Client: The target is the ribosomal protein S18 acetylase RimI-like enzyme from Actinomycetes: MTLSALMIRRAEPSDAGFLTEMLCAAVNWDDGRAALTRAQVLADPTLARYVSGWPRSGDLGVVGERGGPVGAAWLRLFTADEPGYGYVADDVPEVSVAVLPGWRGQGIGAELLSELFAIATDTRVSLSVERANRARELYRRLGFQTVAAGAQSDTMVKILR

The starting minibinder is: MTSEERLKKALKEYKKAKKFYKKLLEKYKGDPEKSKFLKKEYSNFVFNILKKYDVRIFDLILN

This is the structural model for those sequences.
């Protein structure tokens, strides 16, 4: 990609702070709802586990840049006894993706996910998405299929290999 | 049960669990294995509240 377009690079240990910011952006996807603060997100272990200790074994991520970081996508493995919202199996990492509010609506999330999946070696990946979140349609276009429908959110899985 | 009744019960359980585990985590913060166990136990309790009462985590944190 040119400098006038998105540059995507591998996420590094020094990106932990930016990934935390991206977790907050993902959690706060709905502009019509009061936002959780960074402190609130990090105080909740069901949310904080998506970035805590970055990187840990099995983690993989990419960061998108336009003169500086503007978005990220990453994978993390969970377990049945310490699951994420989209947990399906110990060998299926969950995908997270977010773009800074000022950069949304430009296809950056899709580019980040495509690059992440191009470098991932996992067989399958999963995610949890609220039904009202329009990103759900993006995930379908990227090959995710719903495997469990909850009351307000779906668990979706994509076969990579 | 109405959505308001579900949320009210969920909040009651959530607040009790949060207070209980906050105290335990402070008590054992010098013990990595116990702290890891307590965080796991707390998070499972929270997930069970969400499932039991059919509410979202945002509903608990923001109220």
């Amino acid at each position: 990609m040119t400098l006038s377009a998105l540059m995507i690079r591998r996420a590094e240990p020094s990106d932990a702070g930016f990934l935390t910011e991206m977790l907050c952006a993902a959690v706060n996807w709905d502009d019509g709802r009061a936002a959780l603060t960074r402190a609130q997100v990090l105080a909740d272990p069901t949310l904080a586990r998506y970035v805590s200790g970055w990187p840990r074994s099995g983690d993989l991520g990419v960061v998108g840049e336009r003169g500086g970081p503007v978005g990220a996508a990453w994978l993390r493995l969970f377990t049945a006894d310490e699951p994420g919202y989209g947990y399906v199996a110990d060998d299926v990492p969950e995908v997270s993706v977010a773009v800074l509010p000022g950069w949304r609506g430009q296809g950056i999330g899709a580019e980040l996910l495509s690059e992440l999946f191009a470098i991932a070696t996992d067989t399958r990946v999963s995610l949890s998405v609220e039904r009202a979140n329009r990103a759900r349609e993006l995930y379908r276009r990227l090959g995710f299929q719903t495997v469990a429908a909850g009351a307000q959110s779906d668990t979706m899985v994509k076969i990579l290999r | 049960m109405t959505s308001e009744e579900r949320l009210k019960k969920a909040l009651k359980e959530y607040k009790k669990a949060k207070k209980f585990y906050k105290k335990l985590l402070e008590k054992y913060k010098g013990d990595p294995e116990k702290s890891k166990f307590l965080k796991k136990e707390y998070s499972n309790f929270v997930f069970n509240i969400l499932k039991k009462y059919d509410v979202r985590i945002f509903d608990l944190i923001l109220n």

Consultant: All structures and binding outcomes here are computed predictions, not laboratory measurements.

Client: Does the binder replacement N44->L improve complementarity with the target?

Consultant: Yes, predicted binding improves greatly. In the binder's second helix, N44 hydrogen bonds to the backbone of target D81. Leucine gives up that bond and rests against target D81 and P83, so covering the nonpolar proline ring is probably worth more. This candidate becomes the template, the best design so far, on which further replacements are made.

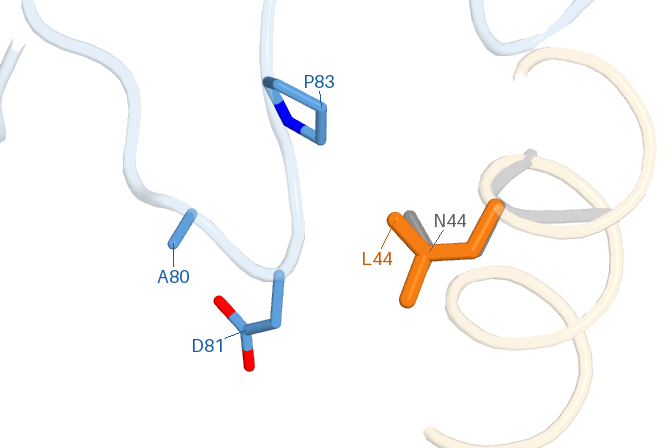
N44->L beside target A80, D81 and P83, with the old side chain gray, the new one orange and target residues blue. These views use one predicted model apiece and draw its polar contacts as dashes; the discussion ignores those that don't recur across predictions.

Client: Is the L50->M candidate a weaker or stronger partner for the target?

Consultant: Stronger, the predictions suggest. Both side chains reach from helix 2 to target Y85, so the contacts alone don't explain the gain. Flexible methionine may fit the aromatic ring better than branched leucine. M50 joins the template.

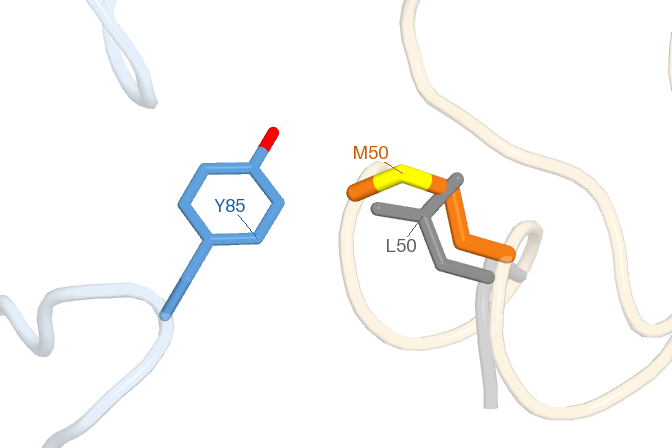
L50->M next to target Y85.

Client: Could you check whether S3->Y gives the target a stronger partner than the template?

Consultant: It gives a much weaker one in the predictions. S3, in the binder's first helix, has no stable contact with the target, yet with tyrosine there the binder cannot be placed reliably. No lost contact at this position accounts for that. The template keeps S3.

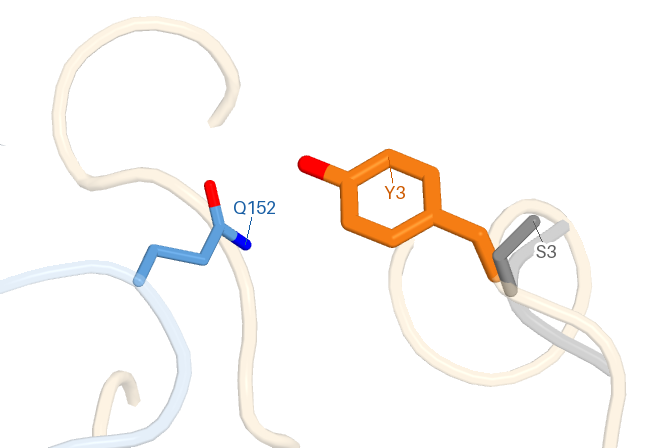
S3->Y laid onto the earlier design's pose, with target Q152.

Client: Does S43->E improve the fit at the interface?

Consultant: No, modelled binding worsens sharply. S43, in helix 2, touches target P45 and hydrogen bonds to target R49. Glutamate keeps the first contact and forms a salt bridge with R49, but its neighbors pay: binder Y42 leaves target P45, binder V46 leaves target T46, and binder K40 switches its salt bridge from target D81 to E82. New contacts from binder R6 to target A151 and binder D54 to target G150 don't compensate. The longer side chain probably shifts the helix, and S43 stays.

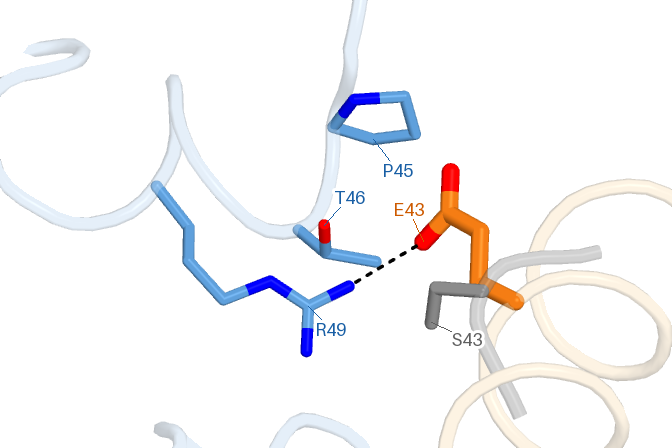
S43->E with target P45, T46 and R49.

Client: Does F58->Q make a weaker or stronger partner?

Consultant: Stronger, as computed. F58, in helix 3, lies against target V27, R33 and L36. Glutamine still touches L36 and hydrogen bonds to the backbone of V27, while binder R56 gains packing against R33. The likely benefit is that an amide can satisfy a backbone polar group, which a phenyl ring cannot. Q58 is carried forward.

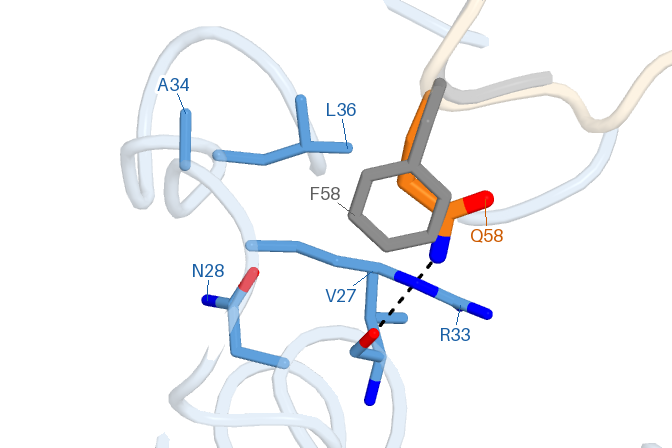
F58->Q among target V27, N28, R33, A34 and L36.

Client: Can you tell me whether K39->I makes a stronger partner than the template?

Consultant: Yes, it is predicted to be stronger. K39, in helix 2, makes no lasting target contact, whereas isoleucine settles against target P45. Binder Y42 and S43 already touch that proline, so the replacement plausibly extends the cover over its nonpolar ring. The template takes on I39.

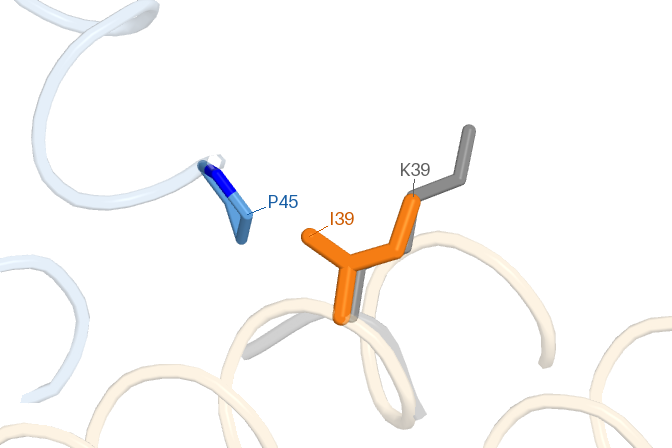
K39->I beside target P45.

Client: Does I57->G improve complementarity at the interface?

Consultant: No, expected binding falls steeply. I57, in helix 3, nestles against target D44, L47 and Y85. With glycine, no dependable bound arrangement emerges. Removing the side chain probably leaves a gap, and glycine's flexibility may also loosen the helix. I57 remains.

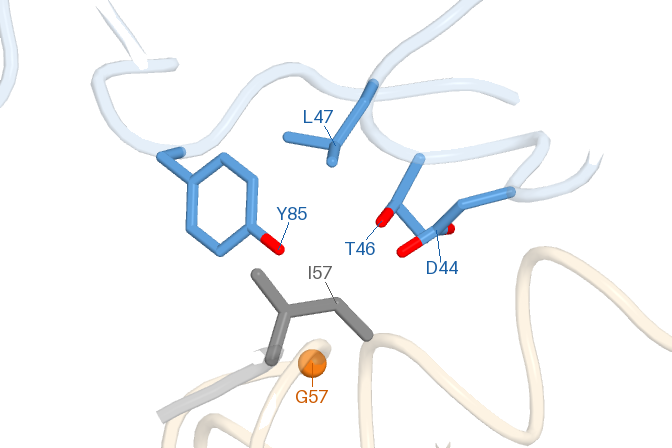
I57->G with target D44, T46, L47 and Y85.

Client: Is the D54->E candidate a weaker or stronger partner?

Consultant: Apparently neither, going by the predictions. D54, in the loop between helices 2 and 3, touches target A151 and makes two hydrogen bonds to target Q152, one through its own backbone. Glutamate keeps the packing and the backbone bond but loses the other bond, which suggests that one contributes little. The template retains D54.

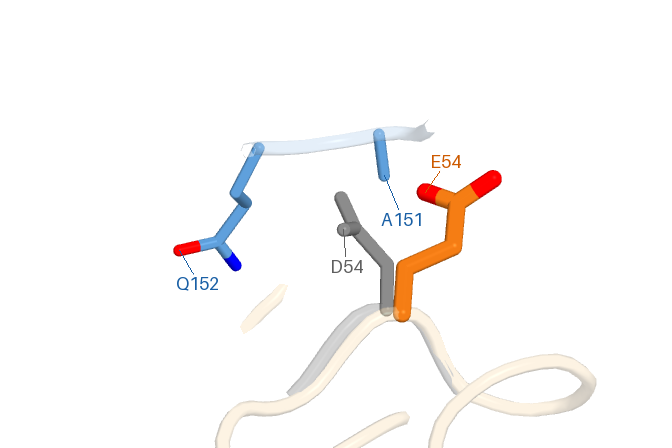
D54->E alongside target A151 and Q152.

Client: Could you check whether F47->S gives the target a stronger partner?

Consultant: The prediction is a far weaker one. F47 extends from helix 2 to target T46, P83, G84 and Y85, bridging two separate stretches of the target chain. With serine, the binder's placement becomes uncertain. A small polar side chain presumably cannot fill the space the ring occupies, and F47 is kept.

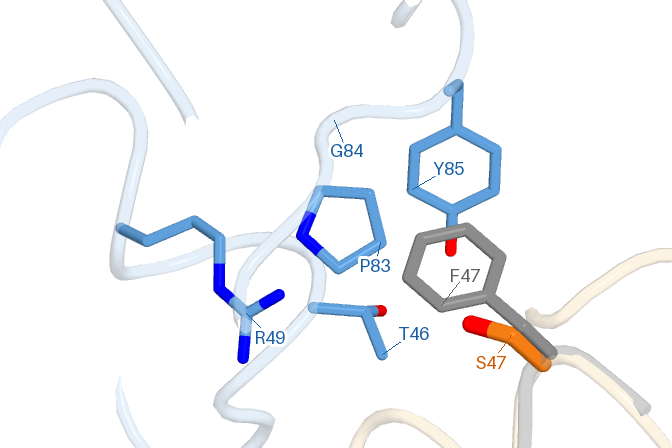
F47->S laid onto the earlier design's pose, with target T46, R49, P83, G84 and Y85.

Client: Does S43->Y improve the match with the target?

Consultant: No, computed binding is much worse. Tyrosine still touches target P45 but drops the hydrogen bond to target R49. Binder I39 and Y42 both lose P45, and binder V46 loses target T46, although binder M50 now reaches T46 and binder R6 reaches target A151 and Q152. Glutamate and tyrosine differ in chemistry yet disturb the same patch, which points to size as the problem. The template keeps serine.

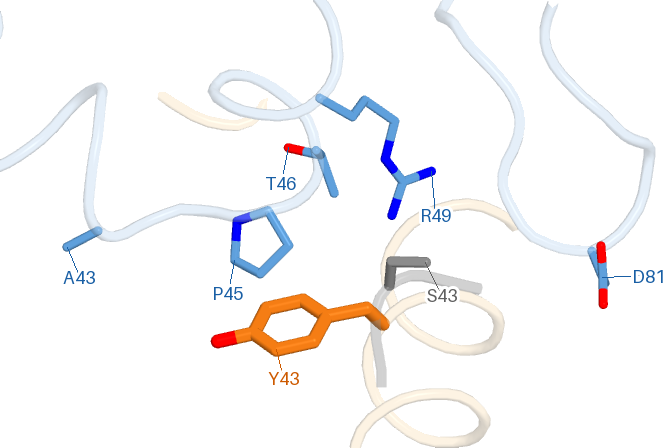
S43->Y among target A43, P45, T46, R49 and D81.

Client: Is the binder weaker or stronger with K40->R?

Consultant: Neither, it appears, as predicted binding is about the same. K40, in helix 2, lies along target D81 and E82 and forms a salt bridge with D81. Arginine reproduces all of this, so either long, positive side chain seems to suit the acidic pair. K40 stays in the template.

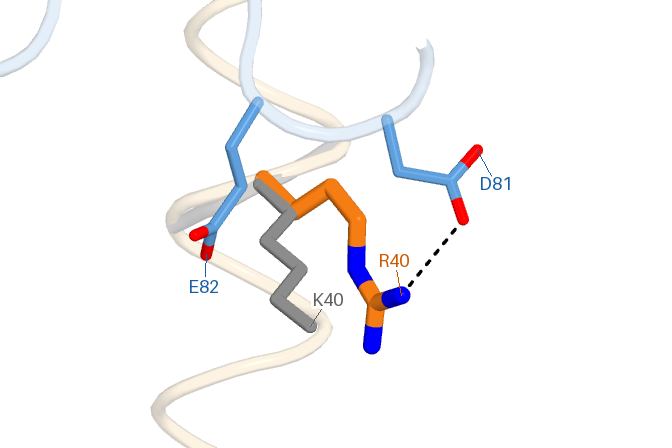
K40->R next to target D81 and E82.

Client: Would I57->N give the target a stronger partner than the template?

Consultant: No, a much weaker one is expected. Isoleucine's contacts with target D44, L47 and Y85 give way to a complex too uncertain to interpret. Asparagine is close to isoleucine in size but polar. Taken with glycine, this suggests the position needs hydrophobic bulk, so I57 is retained.

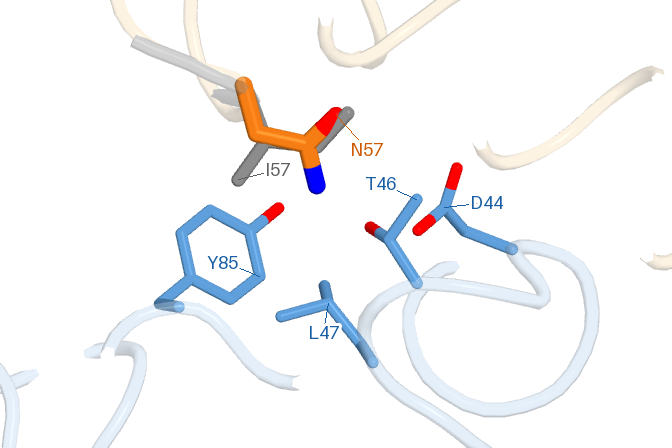
I57->N laid onto the earlier design's pose, with target D44, T46, L47 and Y85.

Client: Does D54->T improve complementarity with the target?

Consultant: No, modelled binding drops a long way. Threonine only grazes target A151 and Q152, losing the packing and backbone hydrogen bond that aspartate and glutamate share. Binder F47 also loses target G84. Branching near the backbone may reshape the loop, or the negative charge may matter; these candidates don't separate the two. D54 remains.

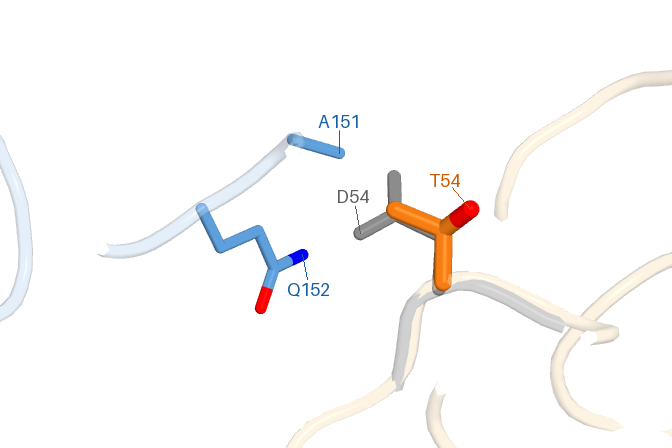
D54->T beside target A151 and Q152.

Client: Is the I61->A candidate a weaker or stronger partner for the target?

Consultant: Far weaker, by prediction. I61, in helix 3, spans target L36, Q40 and D44, while alanine reaches only L36. Alanine generally suits helices, so lost packing is a likelier cause than a damaged helix. The template keeps I61.

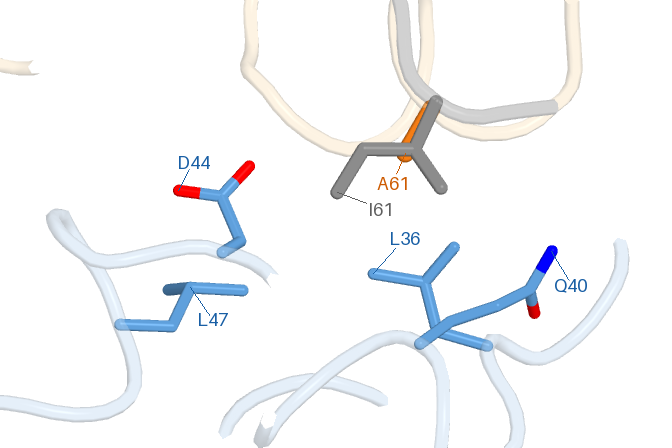
I61->A with target L36, Q40, D44 and L47.

Client: Could you check whether K40->Y makes a stronger partner than the template?

Consultant: It is computed to be much weaker. Lysine holds target D81 and E82, but the tyrosine candidate has no trustworthy position on the target. Since arginine is tolerated, the loss of positive charge is a likely cause, though a rigid ring may also fit poorly. K40 is kept.

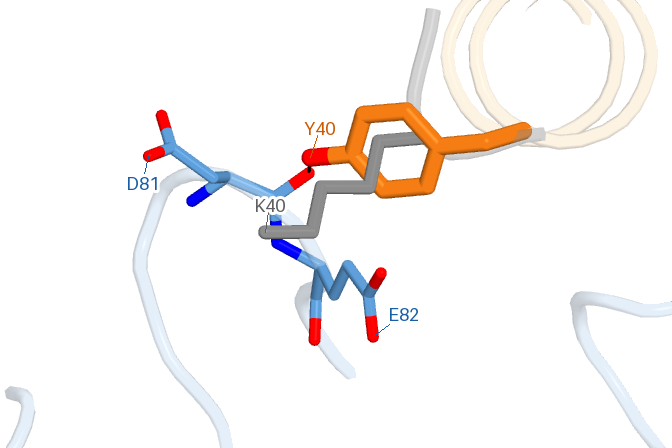
K40->Y alongside target D81 and E82.

Client: Does Y42->K improve the fit at the interface?

Consultant: No, predicted binding worsens greatly. Y42, in helix 2, leans on target P45, whereas lysine finds no consistent contact. Aromatic rings often stack well against proline, and a flexible charged chain is probably a poor substitute. Y42 stays.

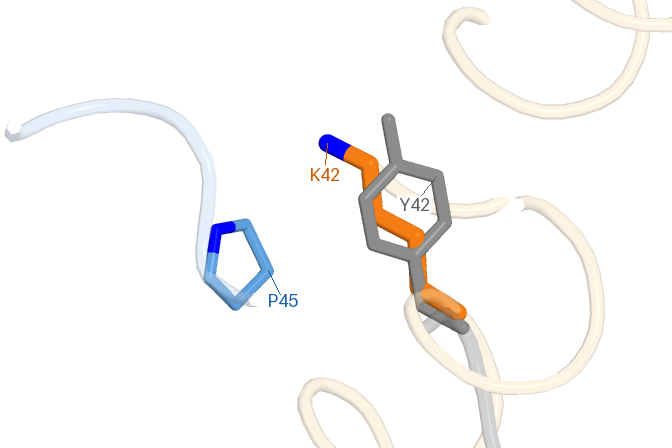
Y42->K next to target P45.

Client: Which design ranks highest overall?

Consultant: The template carrying K39->I, N44->L, L50->M and F58->Q. It is predicted to bind far better than the start, and its interface is modelled with confidence. Its sequence is: MTSEERLKKALKEYKKAKKFYKKLLEKYKGDPEKSKFLIKEYSLFVFNIMKKYDVRIQDLILN

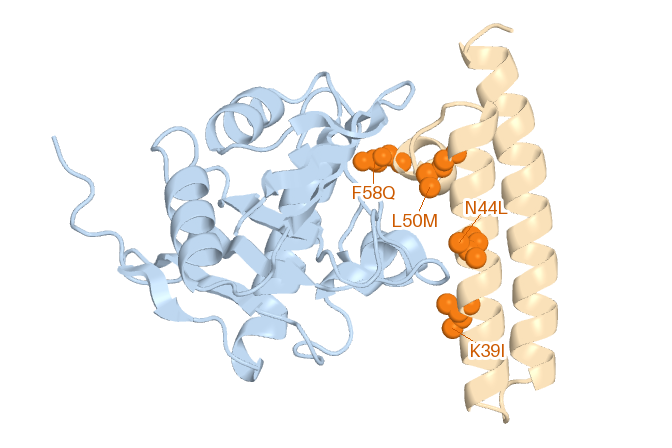
The whole final complex, with the target pale blue, the binder pale orange and the side chains that differ from the start as orange spheres.

Client: What does this target want from a binder?

Consultant: The predictions favor a largely hydrophobic face across helices 2 and 3. That means aromatic F47, flexible M50 and bulky I57 around target Y85, leucine at binder position 44 against target P83, and I39 and Y42 over target P45. Binder position 61 appears to need isoleucine's reach toward target Q40 and D44.

They also favor polar groups with specific partners: lysine or arginine at binder position 40 for target D81, a small serine at 43 for target R49, glutamine at 58 for the backbone of target V27, and aspartate or glutamate at 54, where the loop meets target A151 and Q152.

They argue against shrinking binder positions 47, 57 or 61, making 57 polar, or placing tyrosine at 40, lysine at 42 or threonine at 54. Tyrosine at 3 is also disfavored, for unclear reasons. At 43 they disfavor larger side chains, even one that adds a salt bridge, probably because the neighboring packing is worth more.